Interviewer: A phenylalanine near the target's C-terminus sits among several side chains of our starting nanobody. The target is a quercetin dioxygenase-like cupin family protein from Sphingobacterium.

Target: MKFSKIKSTLILLLMLLSFSCKAQKNIIQREDLQHIILDQHLHQVEMQKITLKKAQKAPAHFHPCPVIGFVVEGEITFEIAGQKPKLLQSGDSFYEPKNVKILMFNNNSQIREAKFIAIYLKEDNEKSIQILDFVK

Starting nanobody: QVQLQESGGGLVQSGGSLRLSCAASRNSDYFQLGGWYRQAPGNQRELVASIVIEDNIKYVDSVKGRFTISRDIAENTVYLQMNSLNPEDTAVYYCKGLEIRGFEVVDYWGKGTQVTVSS

Predicted starting complex, target first:
């Protein structure tokens, strides 16, 4: 009698574990891309879809406001000054902090465009972008 | 079309001072103003000073310590304070701006203002 109750409890526990695994396959999956804490007044938000042609390289630049975004298609080589370059693929996000120098934002493909979304988080009437290599 | 207009040039005696101003006709979030160039007769146009951000200011060696570039982003205006002028500073002074289209850059130049330094 006591062994039968233990076996029934174990079987029920195993069934609950199996049912739990199946339920997890149907849940909404979430992947954190960016979690940024900004202590700023937010006056305006601009969102742009930008296309880099094949082999197109951004000049070295910075943004007078924070910029967040993600790659829609293609690949982008991304380098913040003082950090290692990253390869961003479709679905990858990026964060360009206010006034931080961006050394590379390049489409190195000789055959494909790259497209990305850029979201500018402005406190005021800041410029969207400034080019570091003003003097050629 | 953005147009750049320089002002503040003229005739000054050696050792004197001038303040140049350059205003852009439009203010855009994708327009960058921050360069002064000069051209003496028979010479190529040369950089005098540039400002990108407060920690990225450049001067040609011959003007360091005498000239100061500054800007007012809200007024879309760039300035050049020129002190201790000498006859070698005589030139037409031009301001430069950039229009940024995606990541392509288009240069804009002012019409120039004459600076003449007499001995």
């Amino acid at each position: 009698m006591k062994f039968s109750k233990i076996k029934s409890t174990l079987i029920l526990l195993l069934m609950l574990l199996s049912f739990s695994c199946k339920a997890q396959k149907n849940i909404i999956q979430r992947e954190d891309l960016q979690h940024i804490i900004l202590d700023q007044h937010l006056h305006q938000v601009e969102m742009q879809k930008i296309t880099l042609k094949k082999a197109q390289k951004a000049p070295a630049h910075f943004h007078p406001c924070p910029v967040i975004g993600f790659v829609v298609e293609g690949e982008i080589t991304f380098e913040i000054a003082g950090q290692k370059p990253k390869l961003l693929q479709s679905g990858d996000s990026f964060y360009e902090p206010k006034n931080v120098k961006i050394l590379m934002f390049n489409n190195n493909s000789q055959i494909r465009e790259a497209k990305f979304i850029a979201i500018y988080l402005k406190e005021d009437n800041e410029k969207s972008i400034q080019i570091l290599d003003f003097v050629k | 079309q953005v147009q750049l207009q320089e002002s503040g040039g003229g005739l000054v005696q050696s050792g004197g001072s001038l303040r140049l101003s350059c205003a852009a006709s439009r203010n855009s979030d994708y327009f960058q103003l921050g360069g002064w160039y000069r051209q003496a007769p028979g010479n190529q146009r040369e950089l005098v000073a540039s400002i990108v951000i407060e920690d990225n200011i450049k001067y040609v060696d011959s003007v360091k310590g005498r000239f100061t570039i500054s800007r007012d982003i809200a007024e879309n205006t760039v300035y050049l304070q020129m002190n201790s002028l000498n006859p070698e500073d005589t030139a037409v002074y031009y301001c430069k701006g950039l229009e940024i289209r995606g990541f392509e850059v288009v240069d804009y130049w002012g019409k120039g203002t004459q600076v003449t330094v007499s001995s």

Designer: That is target F134, numbering each chain sequentially rather than by antibody convention. Every structure and binding verdict here is computed, not measured.

Interviewer: Binder G35 grazes F134, while binder F103 nestles among target L52, A58, P59, F116 and I129. Any predicted binding penalty from G35Q+F103I?

Designer: Yes, a large predicted penalty, with no reliable pose. Crowding at 35 or losing the ring could be responsible.

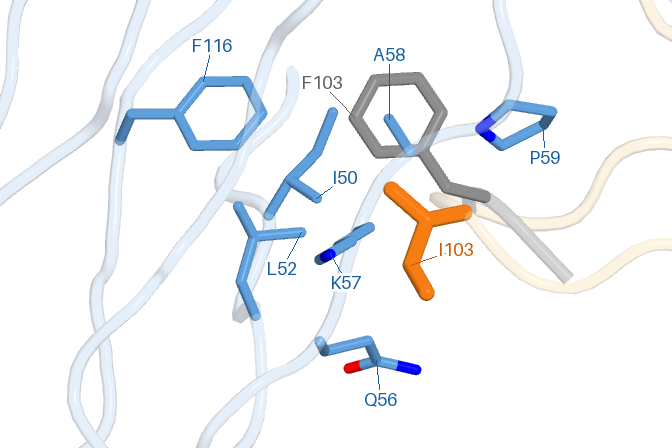
F103I near target L52, P59 and F116, with the old side chain gray, the new orange and target residues blue. In every panel, a dashed line is a polar contact in that particular model; only those that persist from model to model count as bonds in the text.

Interviewer: Binder L33 and G97 brush target F134; L98 rests on target I131 and F134, and I100 on I129 and I131. Tighter or looser after L33Y+G97D+L98V+I100F?

Designer: Much looser, as modelled, without a convincing pose. Charge beside F134 may be unwelcome, but no mutation is isolated.

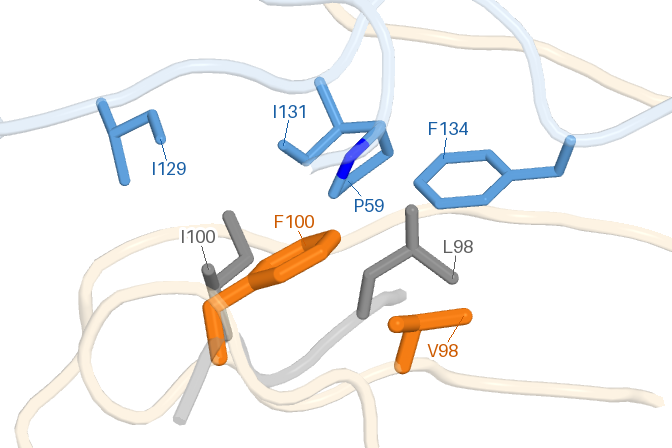
I100F and L98V near target I129, I131 and F134.

Interviewer: G34I+S50Q+G97A+I100L changes I100 and three small residues skirting target F134. Is this mutant expected to bind less well than the incumbent?

Designer: Yes, far weaker binding is predicted. No dependable pose emerges; perhaps larger side chains crowd F134.

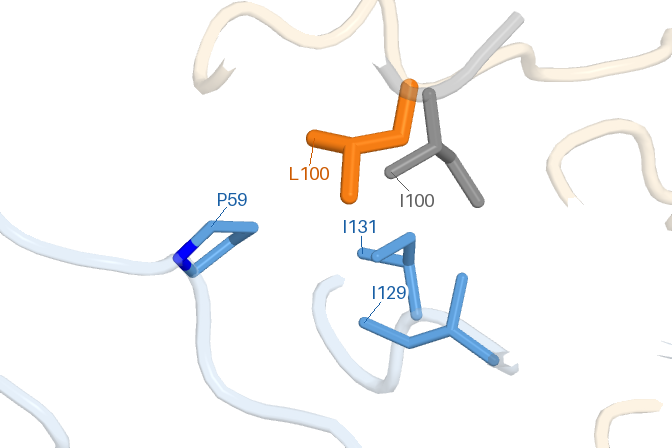
I100L beside target P59, I129 and I131.

Interviewer: Binder D29 salt-bridges target K122 and bonds to S128's backbone, but lies near acidic E46. Any penalty from D29A+F103Y?

Designer: None; it's a predicted bonus, and this becomes the incumbent. A29 keeps the backbone bond, while Y103 keeps the ring's contacts and adds target H61. That packing, or relieved repulsion, may outweigh the lost salt bridge.

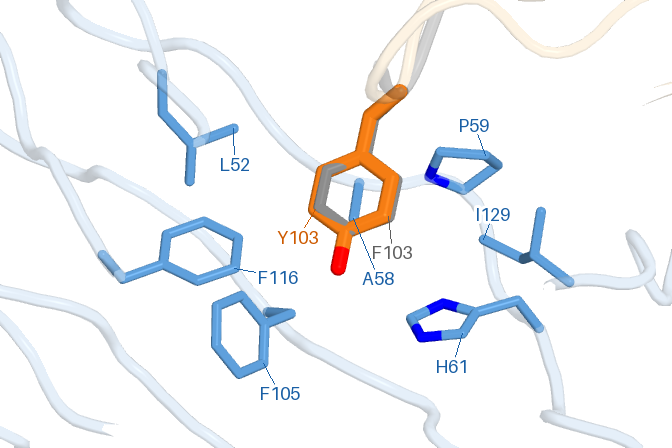
F103Y among target L52, P59, H61 and F116.

Interviewer: L33F+G34L+G35L+Y103V replaces that tyrosine and three residues grazing target F134. Tighter or looser?

Designer: Far looser in the prediction, with no trustworthy pose. Again, added bulk and a lost ring are both suspects.

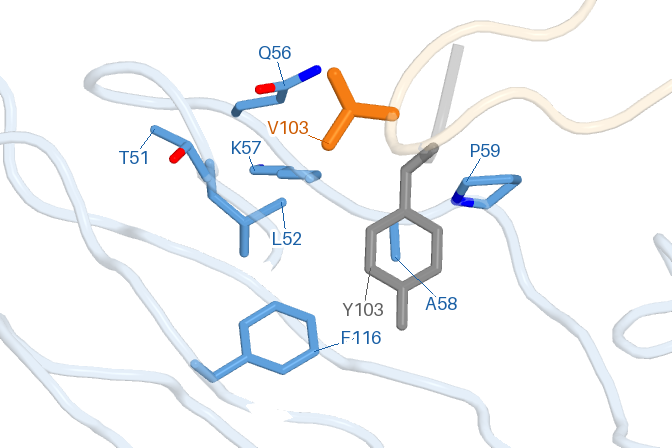
Y103V, laid onto the earlier pose, near target L52, P59 and F116.

Interviewer: Binder F31 makes a backbone hydrogen bond with target K127, I53 touches target F62, V105 touches target I131, and R101 has no steady partner. Is F31W+I53D+R101E+V105I expected to bind less well?

Designer: No, better binding is predicted, and all four carry forward. The K127 and F62 contacts persist, E101 stays free, and I105 adds target P59. Binder E104 gains a hydrogen bond to target Q56, while binder I73 leaves K127. The added contacts may help, but credit is unresolved.

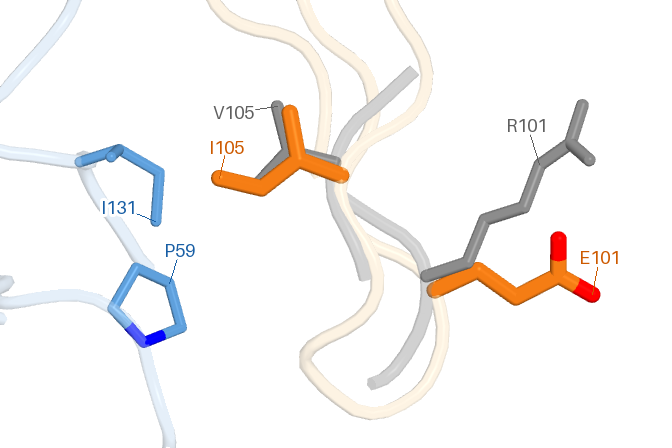
V105I and R101E with target P59 and I131.

Interviewer: Binder E99 has no steady contact, and I100 lies against target I129 and I131. Any penalty from E99D+I100L?

Designer: Yes, a predicted penalty. L100 loses I131, and binder Y30, W31 and Y103 lose interactions with target E46, K127 and H61, respectively. The loop may sit less snugly.

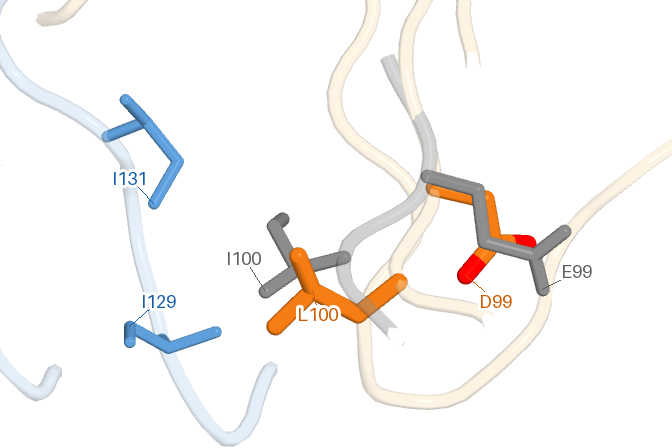
I100L and E99D with target I129 and I131.

Interviewer: Binder Y30 hydrogen-bonds to target E46 and Q48, and K96 to target F134's backbone. With G34 and Y103 changing too, is Y30F+G34N+K96R+Y103M tighter or looser?

Designer: Much looser, as computed. F30 lacks the bonding hydroxyl, M103 loses target P59, H61 and F116, and the hold on target F134 and V135 slips. Any of these could contribute.

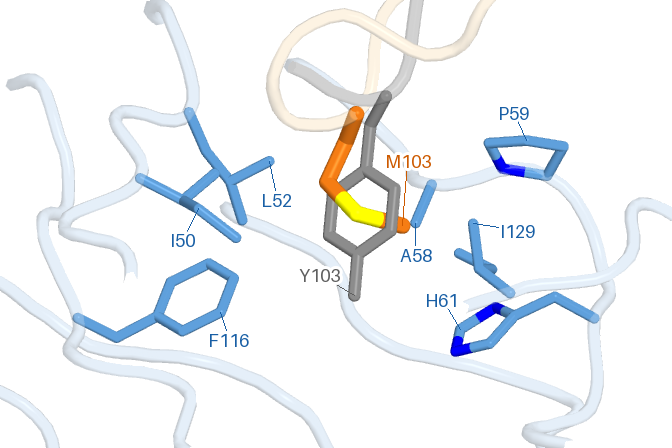
Y103M among target L52, P59, H61 and F116.

Interviewer: Binder E54 and V106 lack steady partners, while G102 skims target I50 and Q56. Is weaker binding predicted for E54D+G102F+V106T?

Designer: No, comparable binding is expected, so the incumbent stays. F102 meets I50, binder E104 trades Q56 for a salt bridge with target K53, and binder W31 loses its K127 bond. Gains and losses may cancel.

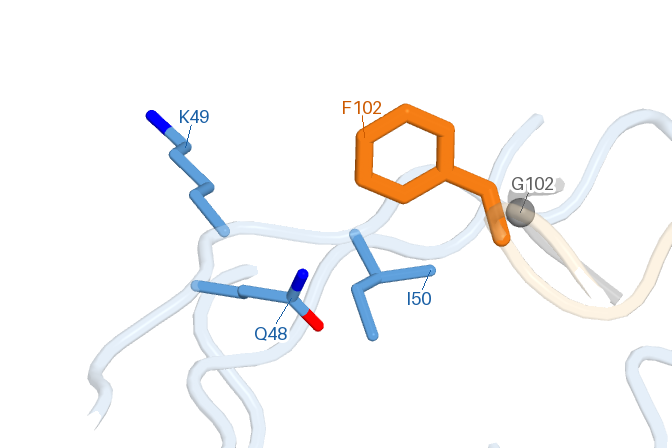
G102F beside target Q48, K49 and I50.

Interviewer: Binder S28 has a backbone bond with target K127, N56 grazes target K101 and L132, and L98 leans on F134. Any penalty from S28G+N56H+L98I?

Designer: None predicted, and no bonus either, so the mutant isn't kept. G28 retains the bond, H56 settles against both neighbors, and I98 adds target I131. Binder K96 stops packing against F134, perhaps offsetting that.

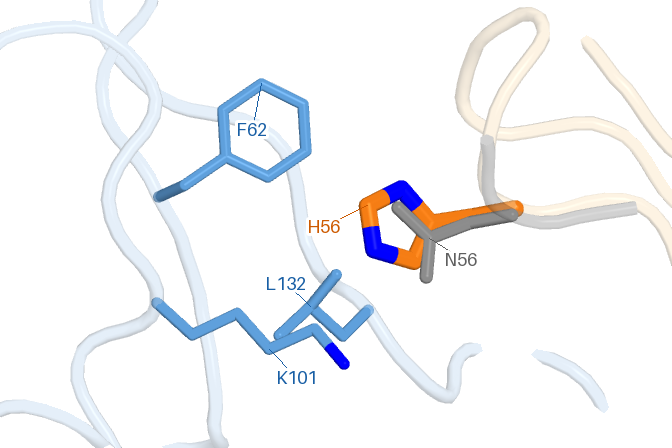
N56H near target F62, K101 and L132.

Interviewer: Binder Q32 lies along target Q130, I131 and F134, bonding to I131's backbone. Y30I+Q32E+K96R replaces it and two other hydrogen-bonding residues. Tighter or looser?

Designer: Far looser is the prediction, with no credible pose. Disrupting three polar anchors together is a plausible cause.

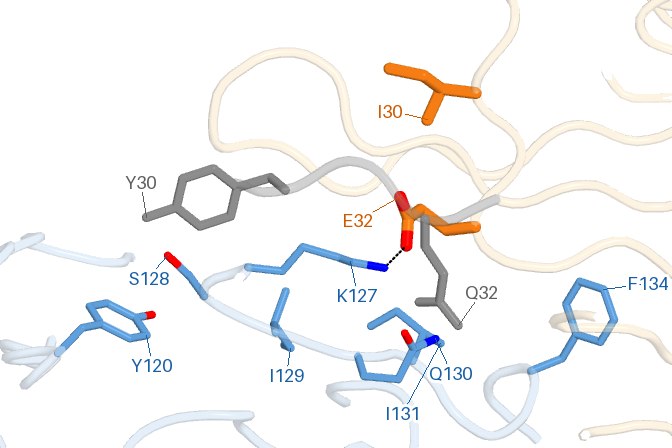
Q32E and Y30I along target S128, I129, Q130 and I131.

Interviewer: Binder D53 touches target F62, K96 holds F134, and E104 bonds to target Q56. Would D53G+K96R+E104P be expected to bind less well?

Designer: Yes, much weaker binding is predicted, and placement is uncertain. Proline might distort CDR3, or arginine might fit poorly at 96.

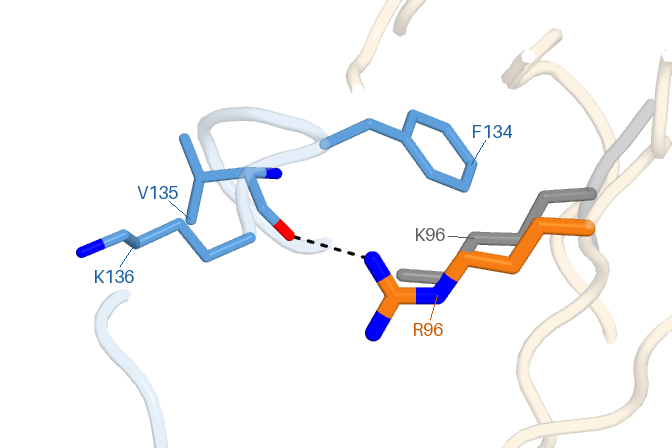
K96R beside target F134, V135 and K136.

Interviewer: Binder V52 contacts target F62, I131 and L132, glycines 35 and 97 border F134, and Y103 occupies the P59 pocket. Any penalty from G35Y+V52L+G97Y+Y103M?

Designer: Yes, a heavy computed penalty, without a reliable pose. The new tyrosines may obstruct F134, though ring loss at 103 confounds that reading.

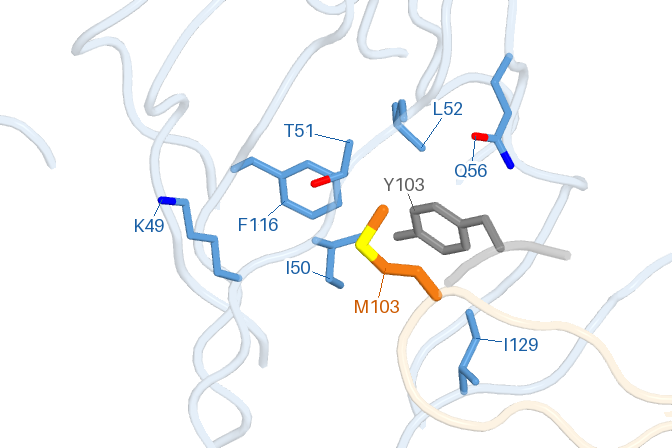
Y103M, laid onto the earlier pose, near target L52, F116 and I129.

Interviewer: Q32R+I100L+G102S alters two residues touching target I131 and the glycine near target I50. Tighter or looser?

Designer: Much looser, as modelled, with no settled pose. Arginine may be too long to reproduce Q32's bond.

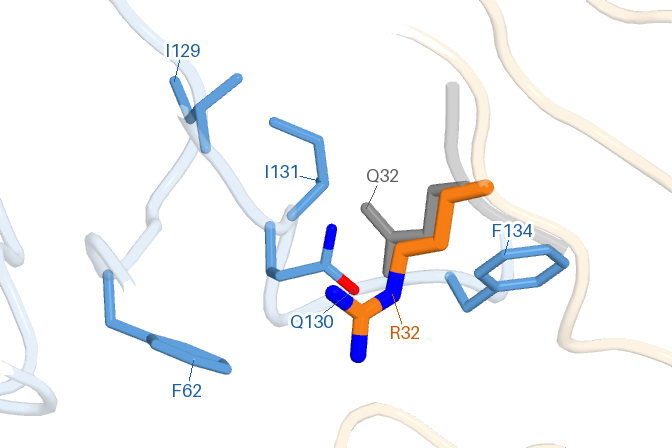
Q32R, laid onto the earlier pose, near target Q130, I131 and F134.

Interviewer: Binder W31 has its backbone bond with target K127, and L98 rests on F134. Is W31F+L98R expected to bind less well than the incumbent?

Designer: Yes, weaker binding is predicted, although F31 keeps its bond and R98 bonds to the backbone of target D133 and F134. Binder Y30 loses target I129, and E104 swaps Q56 for K53. The contacts don't clearly explain this; partly burying a charge may be costly.

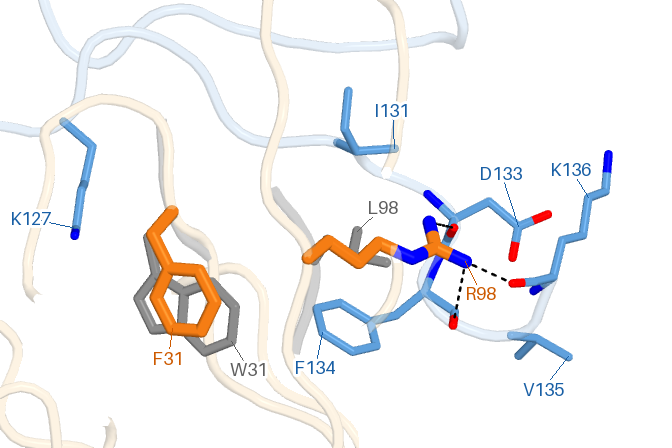
L98R and W31F with target K127, D133 and F134.

Interviewer: Binder E99 still lacks a partner, I100 touches target I129 and I131, and G102 skims target I50 and Q56. Any penalty from E99D+I100L+G102F?

Designer: None; a bonus is predicted, and the mutant is kept. L100 spans target I129, Q130 and I131. Y103 gains target K53 and Q56 and bonds to T51's backbone, though the Y30–E46 and W31–K127 bonds and Q32's packing against I131 go. E99D+I100L alone fares worse, so G102F makes the difference in this background. Like D99, F102 has no steady contact, so it may act by reshaping the loop.

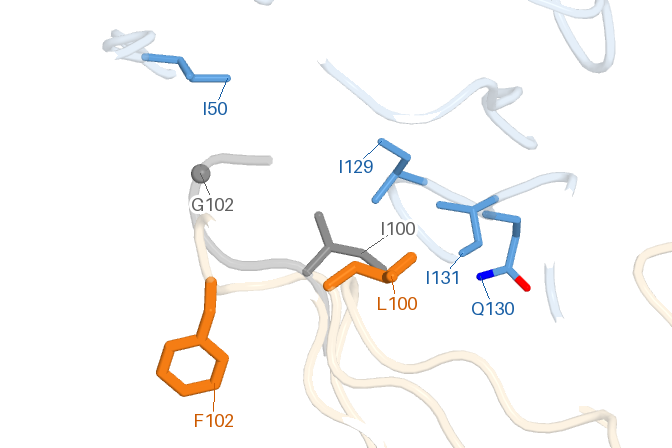
I100L and G102F with target I50, I129, Q130 and I131.

Interviewer: Which design comes out best overall?

Designer: The one carrying D29A+F31W+I53D+E99D+I100L+R101E+G102F+F103Y+V105I, predicted to bind far better than the start, with a confidently modelled interface: QVQLQESGGGLVQSGGSLRLSCAASRNSAYWQLGGWYRQAPGNQRELVASIVDEDNIKYVDSVKGRFTISRDIAENTVYLQMNSLNPEDTAVYYCKGLDLEFYEIVDYWGKGTQVTVSS

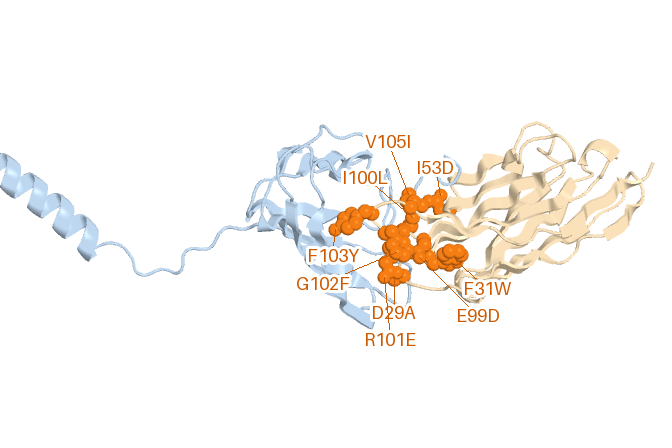
The final complex, with the target pale blue, the binder pale orange and side chains differing from the start as orange spheres.

Interviewer: What does this target want from a binder?

Designer: The predictions favor a grip along target K127 to V135. Binder residues 27 to 29 hydrogen-bond to K127 and S128, with no acid needed at 29. Polar Y30, Q32 and K96 bond to target Q48 and the backbones of I131 and F134, respectively. Aliphatic side chains at binder 47, 52, 98, 100 and 105 cover the stretch's hydrophobic residues, and an aromatic is favored at 103.

They disfavor mutants that enlarge glycines 34, 35 or 97 beside F134, put charge at 32 or 98, or replace K96 with arginine, though none of those changes is tested alone. They also favor judging CDR3 mutations together, since a pair that hurts by itself can help alongside a changed neighbor.